Designing a minibinder against cytochrome c oxidase subunit I

The target is cytochrome c oxidase subunit I from Betaproteobacteria, possibly a single domain of it.

Target sequence: MDGSAFRLSQLRGRWVLLQIDSGACAEGCGKKLLYMRQVRLAQGKDAERIERMWLLADGAPPDAALLRDHEGLRVARAPGRAFVAEFPAARSPADHIYLLDPLGNLVLRFPSDPDAQRMVKDLARLLRASRVG

Starting binder sequence: NLSEYEKEFIKFVKKLYEKPSPSSVSSLELLELKLNVSLLDYAYENADEDEEVDEEERRFYERVRRAVREGGSEMIERVRGIARDYFN

Predicted complex (target, then binder):
Amino acid sequence: MDGSAFRLSQLRGRWVLLQIDSGACAEGCGKKLLYMRQVRLAQGKDAERIERMWLLADGAPPDAALLRDHEGLRVARAPGRAFVAEFPAARSPADHIYLLDPLGNLVLRFPSDPDAQRMVKDLARLLRASRVG
Amino acid sequence: NLSEYEKEFIKFVKKLYEKPSPSSVSSLELLELKLNVSLLDYAYENADEDEEVDEEERRFYERVRRAVREGGSEMIERVRGIARDYFN
């Protein structure tokens, strides 16, 4: 929200659905935010174990109306290009949604055209197998 | 839980009904409608047997789901009509 730089300690023992994209938030960015919100809700009671994070890839400020549609979404600046480059990608990190575990490890990269039910299944399986977070 | 997800679905469809016209519904809102139907189908298929289901909310969902599955150029108008009937 305030655009402050991202630090891994901010994750504090929660699973994190994360996107890296421009604050201008074109159609692909908006689609990722929508999937992150709805896939989290689909976890039911386990939704509270999951944080959502948008790392801004540039200095463009997110639209306030967009942020009102994504209540609870954490927004922060990406620390720099080297940090972003560590996220594995087929073409660009901006094409993917990522999952971090409660220790901050990257455990999953979703495909650029994800199937929402498969995302829900994958996340549910991981939450069920782990009592952390 | 399923009840919370059903209530969020109904709230979303109400927003679509409240828009000025079917043509004012954006492509992202259309995607959200289709996504919500798909994920609520999944939720119903995987609900615990003892999970309570509100019958009126379930029927509303089923009508919207049918309109979305039928698709076509009049899908949004049909969904908005279903919402009109439910909320009035």

Every structure and every effect on binding described here is computed, not measured.

Candidate 1. We begin with L35F/L39P in the binder's second helix. L35 rests against the target's L34, Y35 and Q38, and L39 against its Q38, A116 and Q117. Versus the starting design, the pair is predicted to be far weaker. No reliable pose emerges. Proline tends to disrupt a helix and phenylalanine may be too bulky, but we cannot separate the two effects.

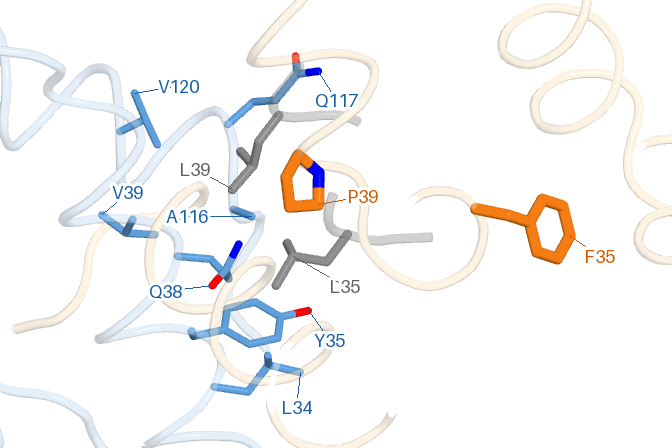
L35F/L39P laid onto the earlier pose near target L34, Y35, Q38, A116 and Q117, with old side chains gray, new ones orange and target residues blue. These views use one predicted model apiece and draw its polar contacts as dashes; the discussion ignores those that don't recur across predictions.

Candidate 2. L35Y changes only the leucine that sits against the target's L34, Y35 and Q38. Computationally, this binder compares very unfavorably with the starting design, which remains our working design. The model cannot place it with confidence. Since both substitutions at this position bring in an aromatic ring, a reasonable inference is that the site suits leucine's smaller, branched shape.

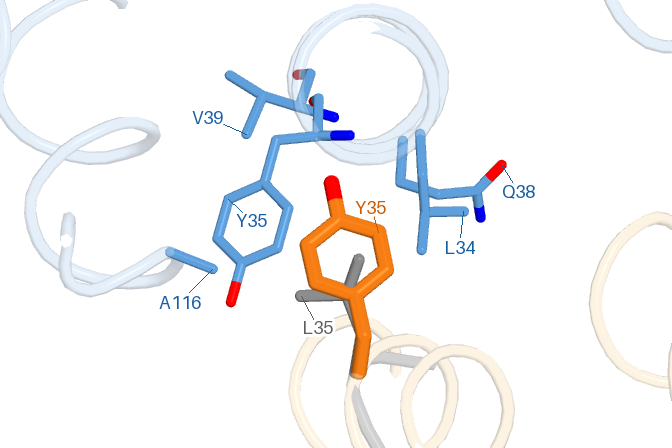
L35Y laid onto the earlier pose, among target L34, Y35, Q38, V39 and A116.

Candidate 3. L31Y/L35Y also replaces the binder's L31, one helical turn away, which lies against the target's K31, L34 and Y35. The pair greatly weakens predicted binding, and the pose is again uncertain. L35Y does that much by itself, so we learn only that a tyrosine at binder position 31 does not rescue it.

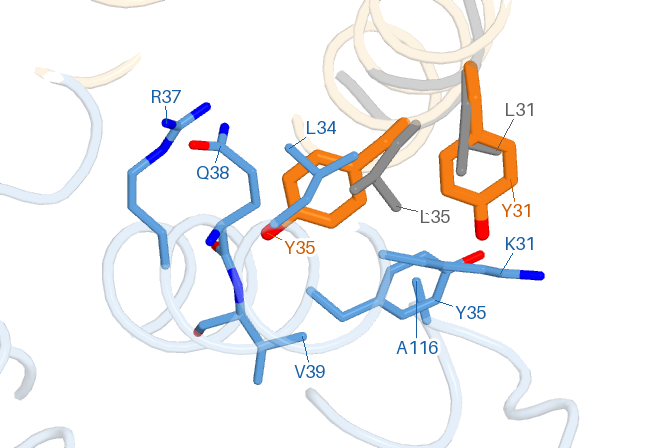
L31Y/L35Y laid onto the earlier pose, near target K31, L34, Y35 and Q38.

Candidate 4. Now we turn to polar residues, with E32S/S38N. The binder's E32 leans on target L34 and forms a salt bridge with target R37, while its S38 hydrogen-bonds to target Q117, including through the backbone. Against the working design, the prediction is far weaker binding. There is no dependable complex to inspect. Serine is short and uncharged, so losing the salt bridge is a plausible cause, though S38N may contribute.

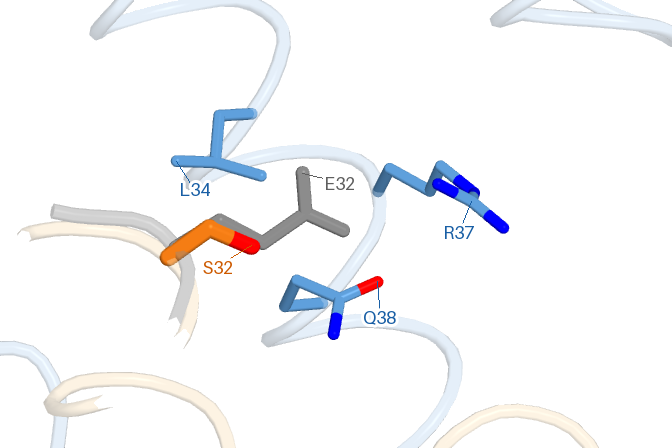
E32S beside target L34, R37 and Q38.

Candidate 5. S27L/E32K changes the binder's S27, which only grazes target E27, along with the glutamate paired with target R37. In the calculation, this binder fares much worse than the working design and finds no convincing pose. Lysine would bring a positive charge toward the arginine, probably turning attraction into repulsion. The share due to S27L is unknown.

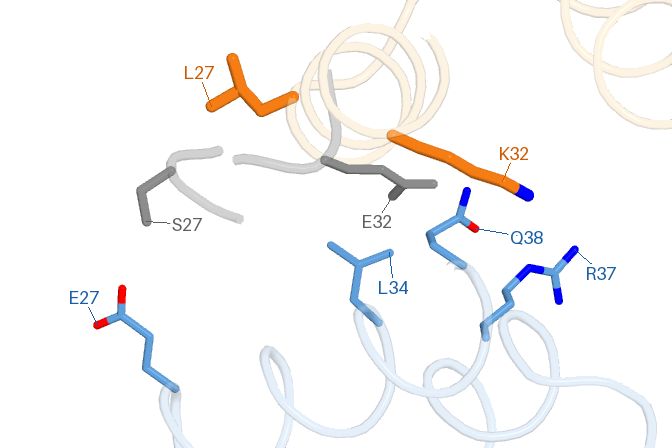
S27L/E32K with target E27, L34, R37 and Q38.

Candidate 6. S27N/E32L revisits those two binder positions, one at the fringe near target E27 and the other against target L34 and R37. The substitutions sharply reduce predicted binding, leaving the placement unresolved. Leucine could in principle keep the nonpolar contact with target L34, but it offers the arginine no charge. Again, two changes share the result.

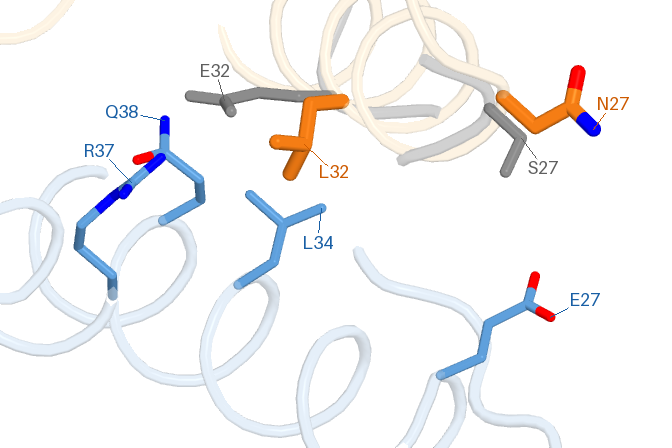
S27N/E32L laid onto the earlier pose, near target E27, L34, R37 and Q38.

Candidate 7. In N1M/K19L, the binder's N-terminal N1 just brushes target G44, and its K19 has no consistent contact with the target. Versus the working design, the pair is predicted to be stronger, and we carry it forward. Neither new side chain makes a lasting contact. Elsewhere, the binder's E4 and E8 settle against target L41 and its L39 reaches target V120, while its S38 loses a hydrogen bond to target Q117. The effect may be indirect, through how the helices sit, but the contacts do not reveal which substitution is responsible.

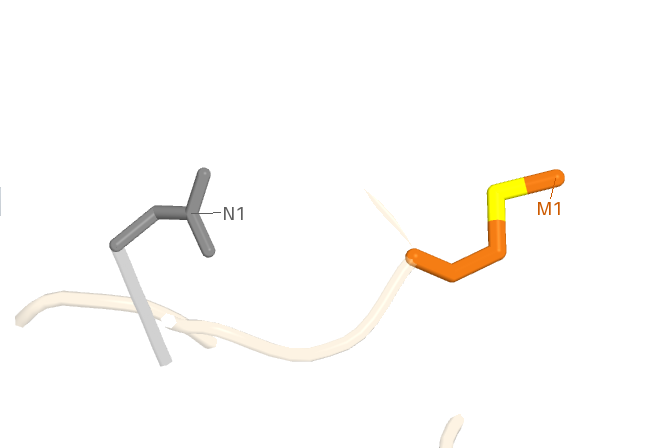
N1M, with the old binder laid onto the new pose and no target residue close enough to be drawn.

Candidate 8. E32L, by itself, replaces the binder glutamate that touches target L34 and pairs with target R37. Computationally, it binds far less favorably than the working design, and no trustworthy pose is found. This time the substitution is isolated. Nonpolar bulk apparently cannot stand in for the salt bridge, a reading that also fits the serine and lysine candidates.

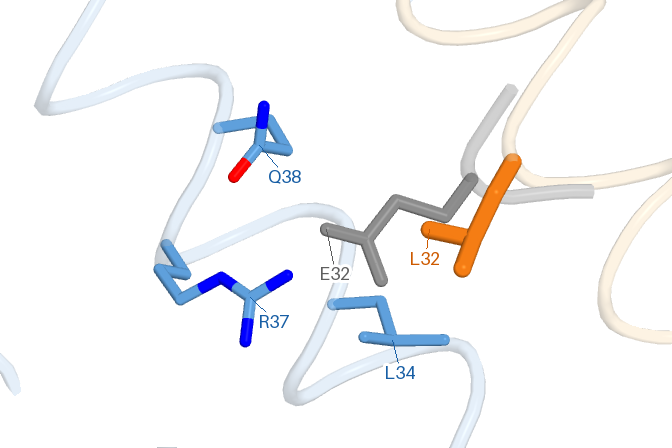
E32L beside target L34, R37 and Q38.

Candidate 9. E8M/E32V exchanges two binder glutamates for nonpolar residues: E8 lies against target L41, and E32 against target L34 and R37. The pair greatly weakens modelled binding, with no well-defined complex. Valine, like every other replacement at binder position 32, lacks the negative charge. That could account for the result, so E8M cannot be judged separately.

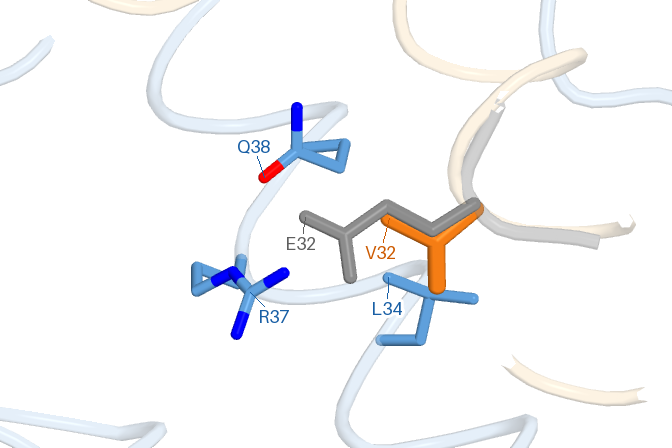
E32V laid onto the earlier pose, near target L34, R37 and Q38.

Candidate 10. L39H alters the binder leucine that now spans the target's Q38, A116, Q117 and V120. Relative to the working design, it is predicted to be far weaker. The model cannot settle on a pose. This leucine bridges two stretches of the target that are distant in sequence, and a flat, polar histidine probably fits poorly against the alanine and valine there.

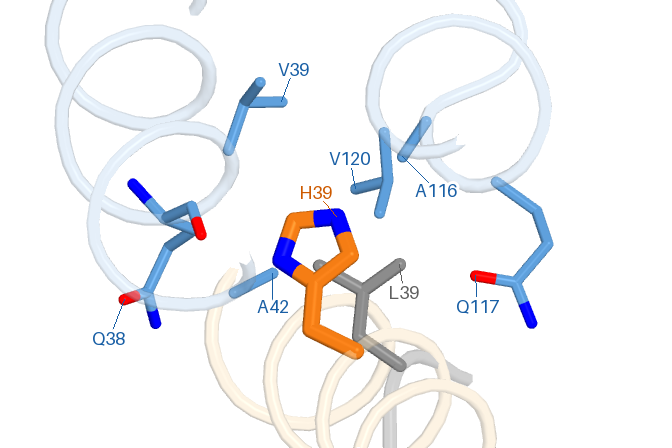
L39H among target Q38, V39, A42, A116, Q117 and V120.

Candidate 11. E4F/Y5F takes us to the first helix, where the binder's E4 touches target L41 and its Y5 covers target L41 and A42. Computationally, this binder compares unfavorably with the working design. Its F4 hardly reaches target L41, and its F5 has no stable contact. The binder's E8 also leaves L41, its N36 loses a hydrogen bond to target Q38, and its S38 loses the backbone bond to target Q117. New contacts, including a salt bridge from binder K15 to target D69, do not make up the difference. The tyrosine hydroxyl may help seat this helix, although E4F could equally be the cause.

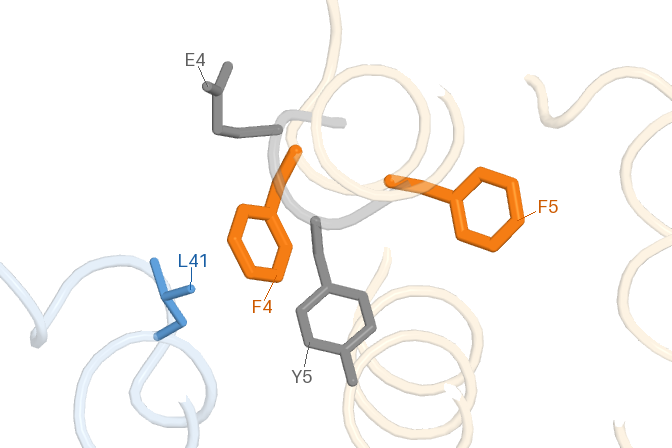
E4F/Y5F near target L41, with the old binder laid onto the new pose.

Candidate 12. Y5T changes just the tyrosine that lies over target L41 and A42. It weakens predicted binding. The threonine makes no steady contact, the binder's E4 and E8 come away from target L41, and its L39 loses target V120, although its S38 regains a hydrogen bond to target Q117. Neither threonine nor phenylalanine has held the contact here, which suggests that both the reach of the ring and its polar tip matter.

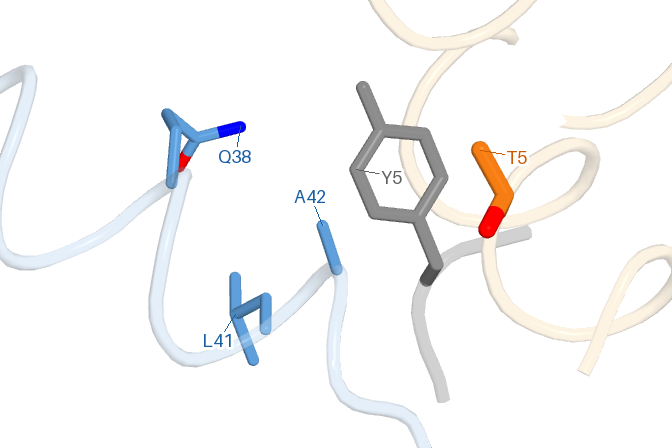
Y5T beside target Q38, L41 and A42.

Candidate 13. L39V/N46I changes the binder leucine against target Q38, A116, Q117 and V120, together with N46, which hydrogen-bonds to the backbone of target A42 and touches target Q43. Versus the working design, predicted binding is far weaker. The pose is too uncertain to read. Valine is shorter than leucine and less suited to a helix, and isoleucine has no side-chain hydrogen bond to offer, so either could contribute.

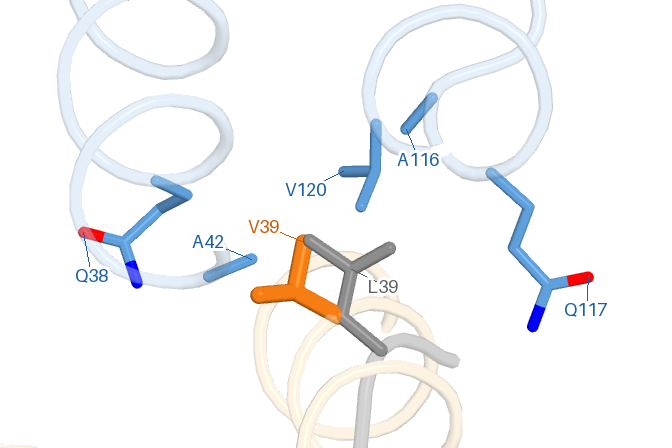
L39V among target Q38, A42, A116, Q117 and V120.

Candidate 14. In S38D/Y86F, the binder's S38 has a backbone hydrogen bond to target Q117, while its Y86, in the fourth helix, makes no regular contact with the target. Computationally, this binder compares favorably with the working design and takes its place. Its D38 keeps the backbone bond, and its F86 remains outside the interface. The binder's M1 picks up target K45, and its N46 loses the bond to the backbone of target A42. These contacts do not explain the gain, and we cannot credit either substitution alone.

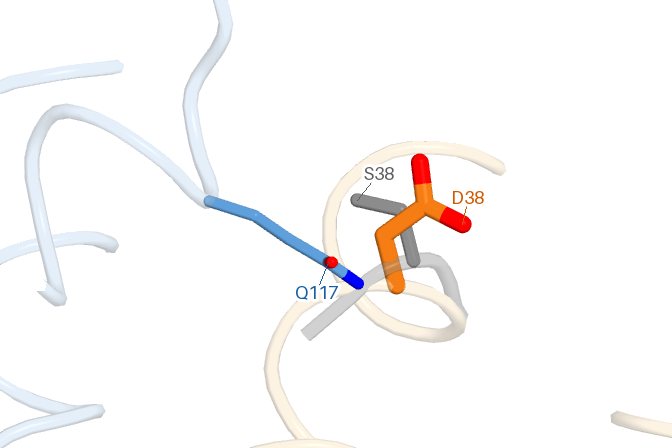
S38D beside target Q117.

Candidate 15. A43L enlarges a binder alanine in the second helix that scarcely touches target A42. It greatly strengthens predicted binding, and we keep it. The leucine now sits firmly against target A42, probably filling space that the two small alanines leave open. The binder's Y42 packs against target Q117, and its D38 adds a hydrogen bond to that same residue. The gain comes even though D38 moves close to the similarly charged target D115 and the binder's M1 leaves target K45.

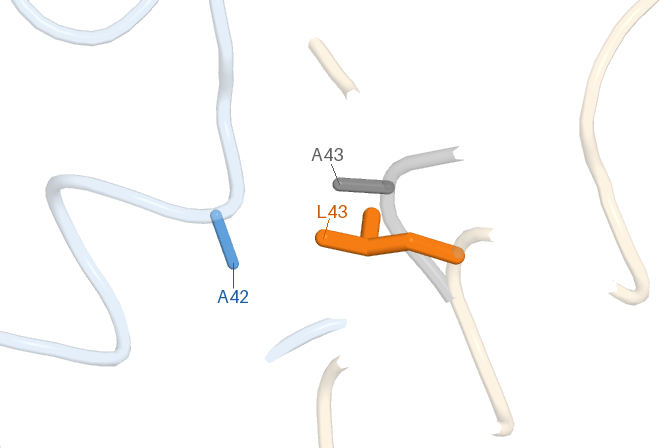
A43L beside target A42.

Candidate 16. D38N/Y42E changes the binder's D38, which hydrogen-bonds to target Q117 near target D115, and its Y42, which lies across target Q117, V120 and K121. Against the working design, the pair is predicted to be far weaker, and we leave it behind. The binder shifts position: its N38 has no persistent contact, and its E42 only skims target A42. Salt bridges form from binder E8 to target R37 and from binder K15 to target D69, but binder K11 approaches the like-charged R37. The binder's Y5 loses target Q38 and L41, and its M1 loses target G44. Removing the broad tyrosine ring plausibly unseats the helix, though D38N may share the responsibility.

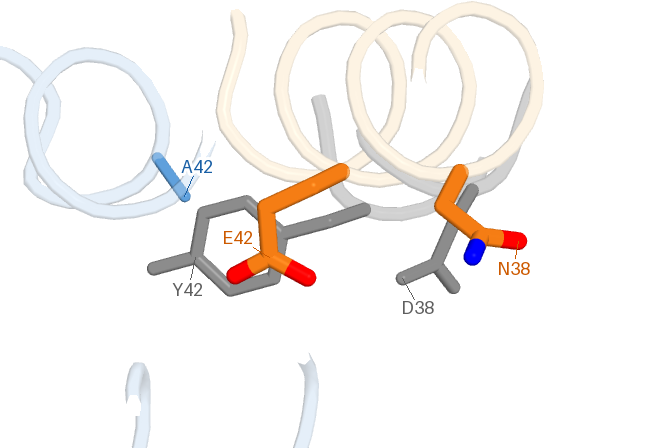
D38N/Y42E near target A42, with the old binder laid onto the new pose.

The best design overall is candidate 15, carrying N1M/K19L/S38D/A43L/Y86F. It is predicted to bind far more strongly than the starting design, with a confidently modelled interface.

Final binder sequence: MLSEYEKEFIKFVKKLYELPSPSSVSSLELLELKLNVDLLDYLYENADEDEEVDEEERRFYERVRRAVREGGSEMIERVRGIARDFFN

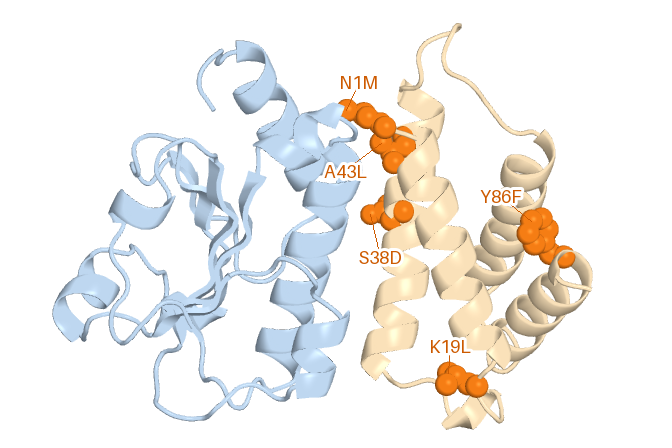
The whole final complex, with the target pale blue, the binder pale orange and the side chains that differ from the start as orange spheres.

So what does this target want? The predictions favor a binder helix that presents a row of leucines. The binder's L35 meets target L34, Y35 and Q38, its L39 meets target Q38, A116 and Q117, and its L43 covers target A42, giving the clearest gain from a single substitution. The binder's L28 and L31 extend that row toward target G30 and K31, though neither is tested alone.

Around this row, the predictions favor a glutamate at binder position 32 facing target R37, and a tyrosine at position 5 over target L41 and A42, within hydrogen-bonding reach of target Q38. The best design also keeps binder N36 bonded to target Q38, D38 bonded to target Q117, and Y42 across target Q117, V120 and K121, although their individual contributions are not established.

The predictions argue against removing the negative charge at binder position 32, placing an aromatic ring at 35, or shrinking the tyrosine at 5. Histidine at 39 is also disfavored, as are the pairs that put proline or valine there. Above all, they favor keeping the existing leucines and the salt bridge while adding nonpolar contact where the binder only just reaches the target.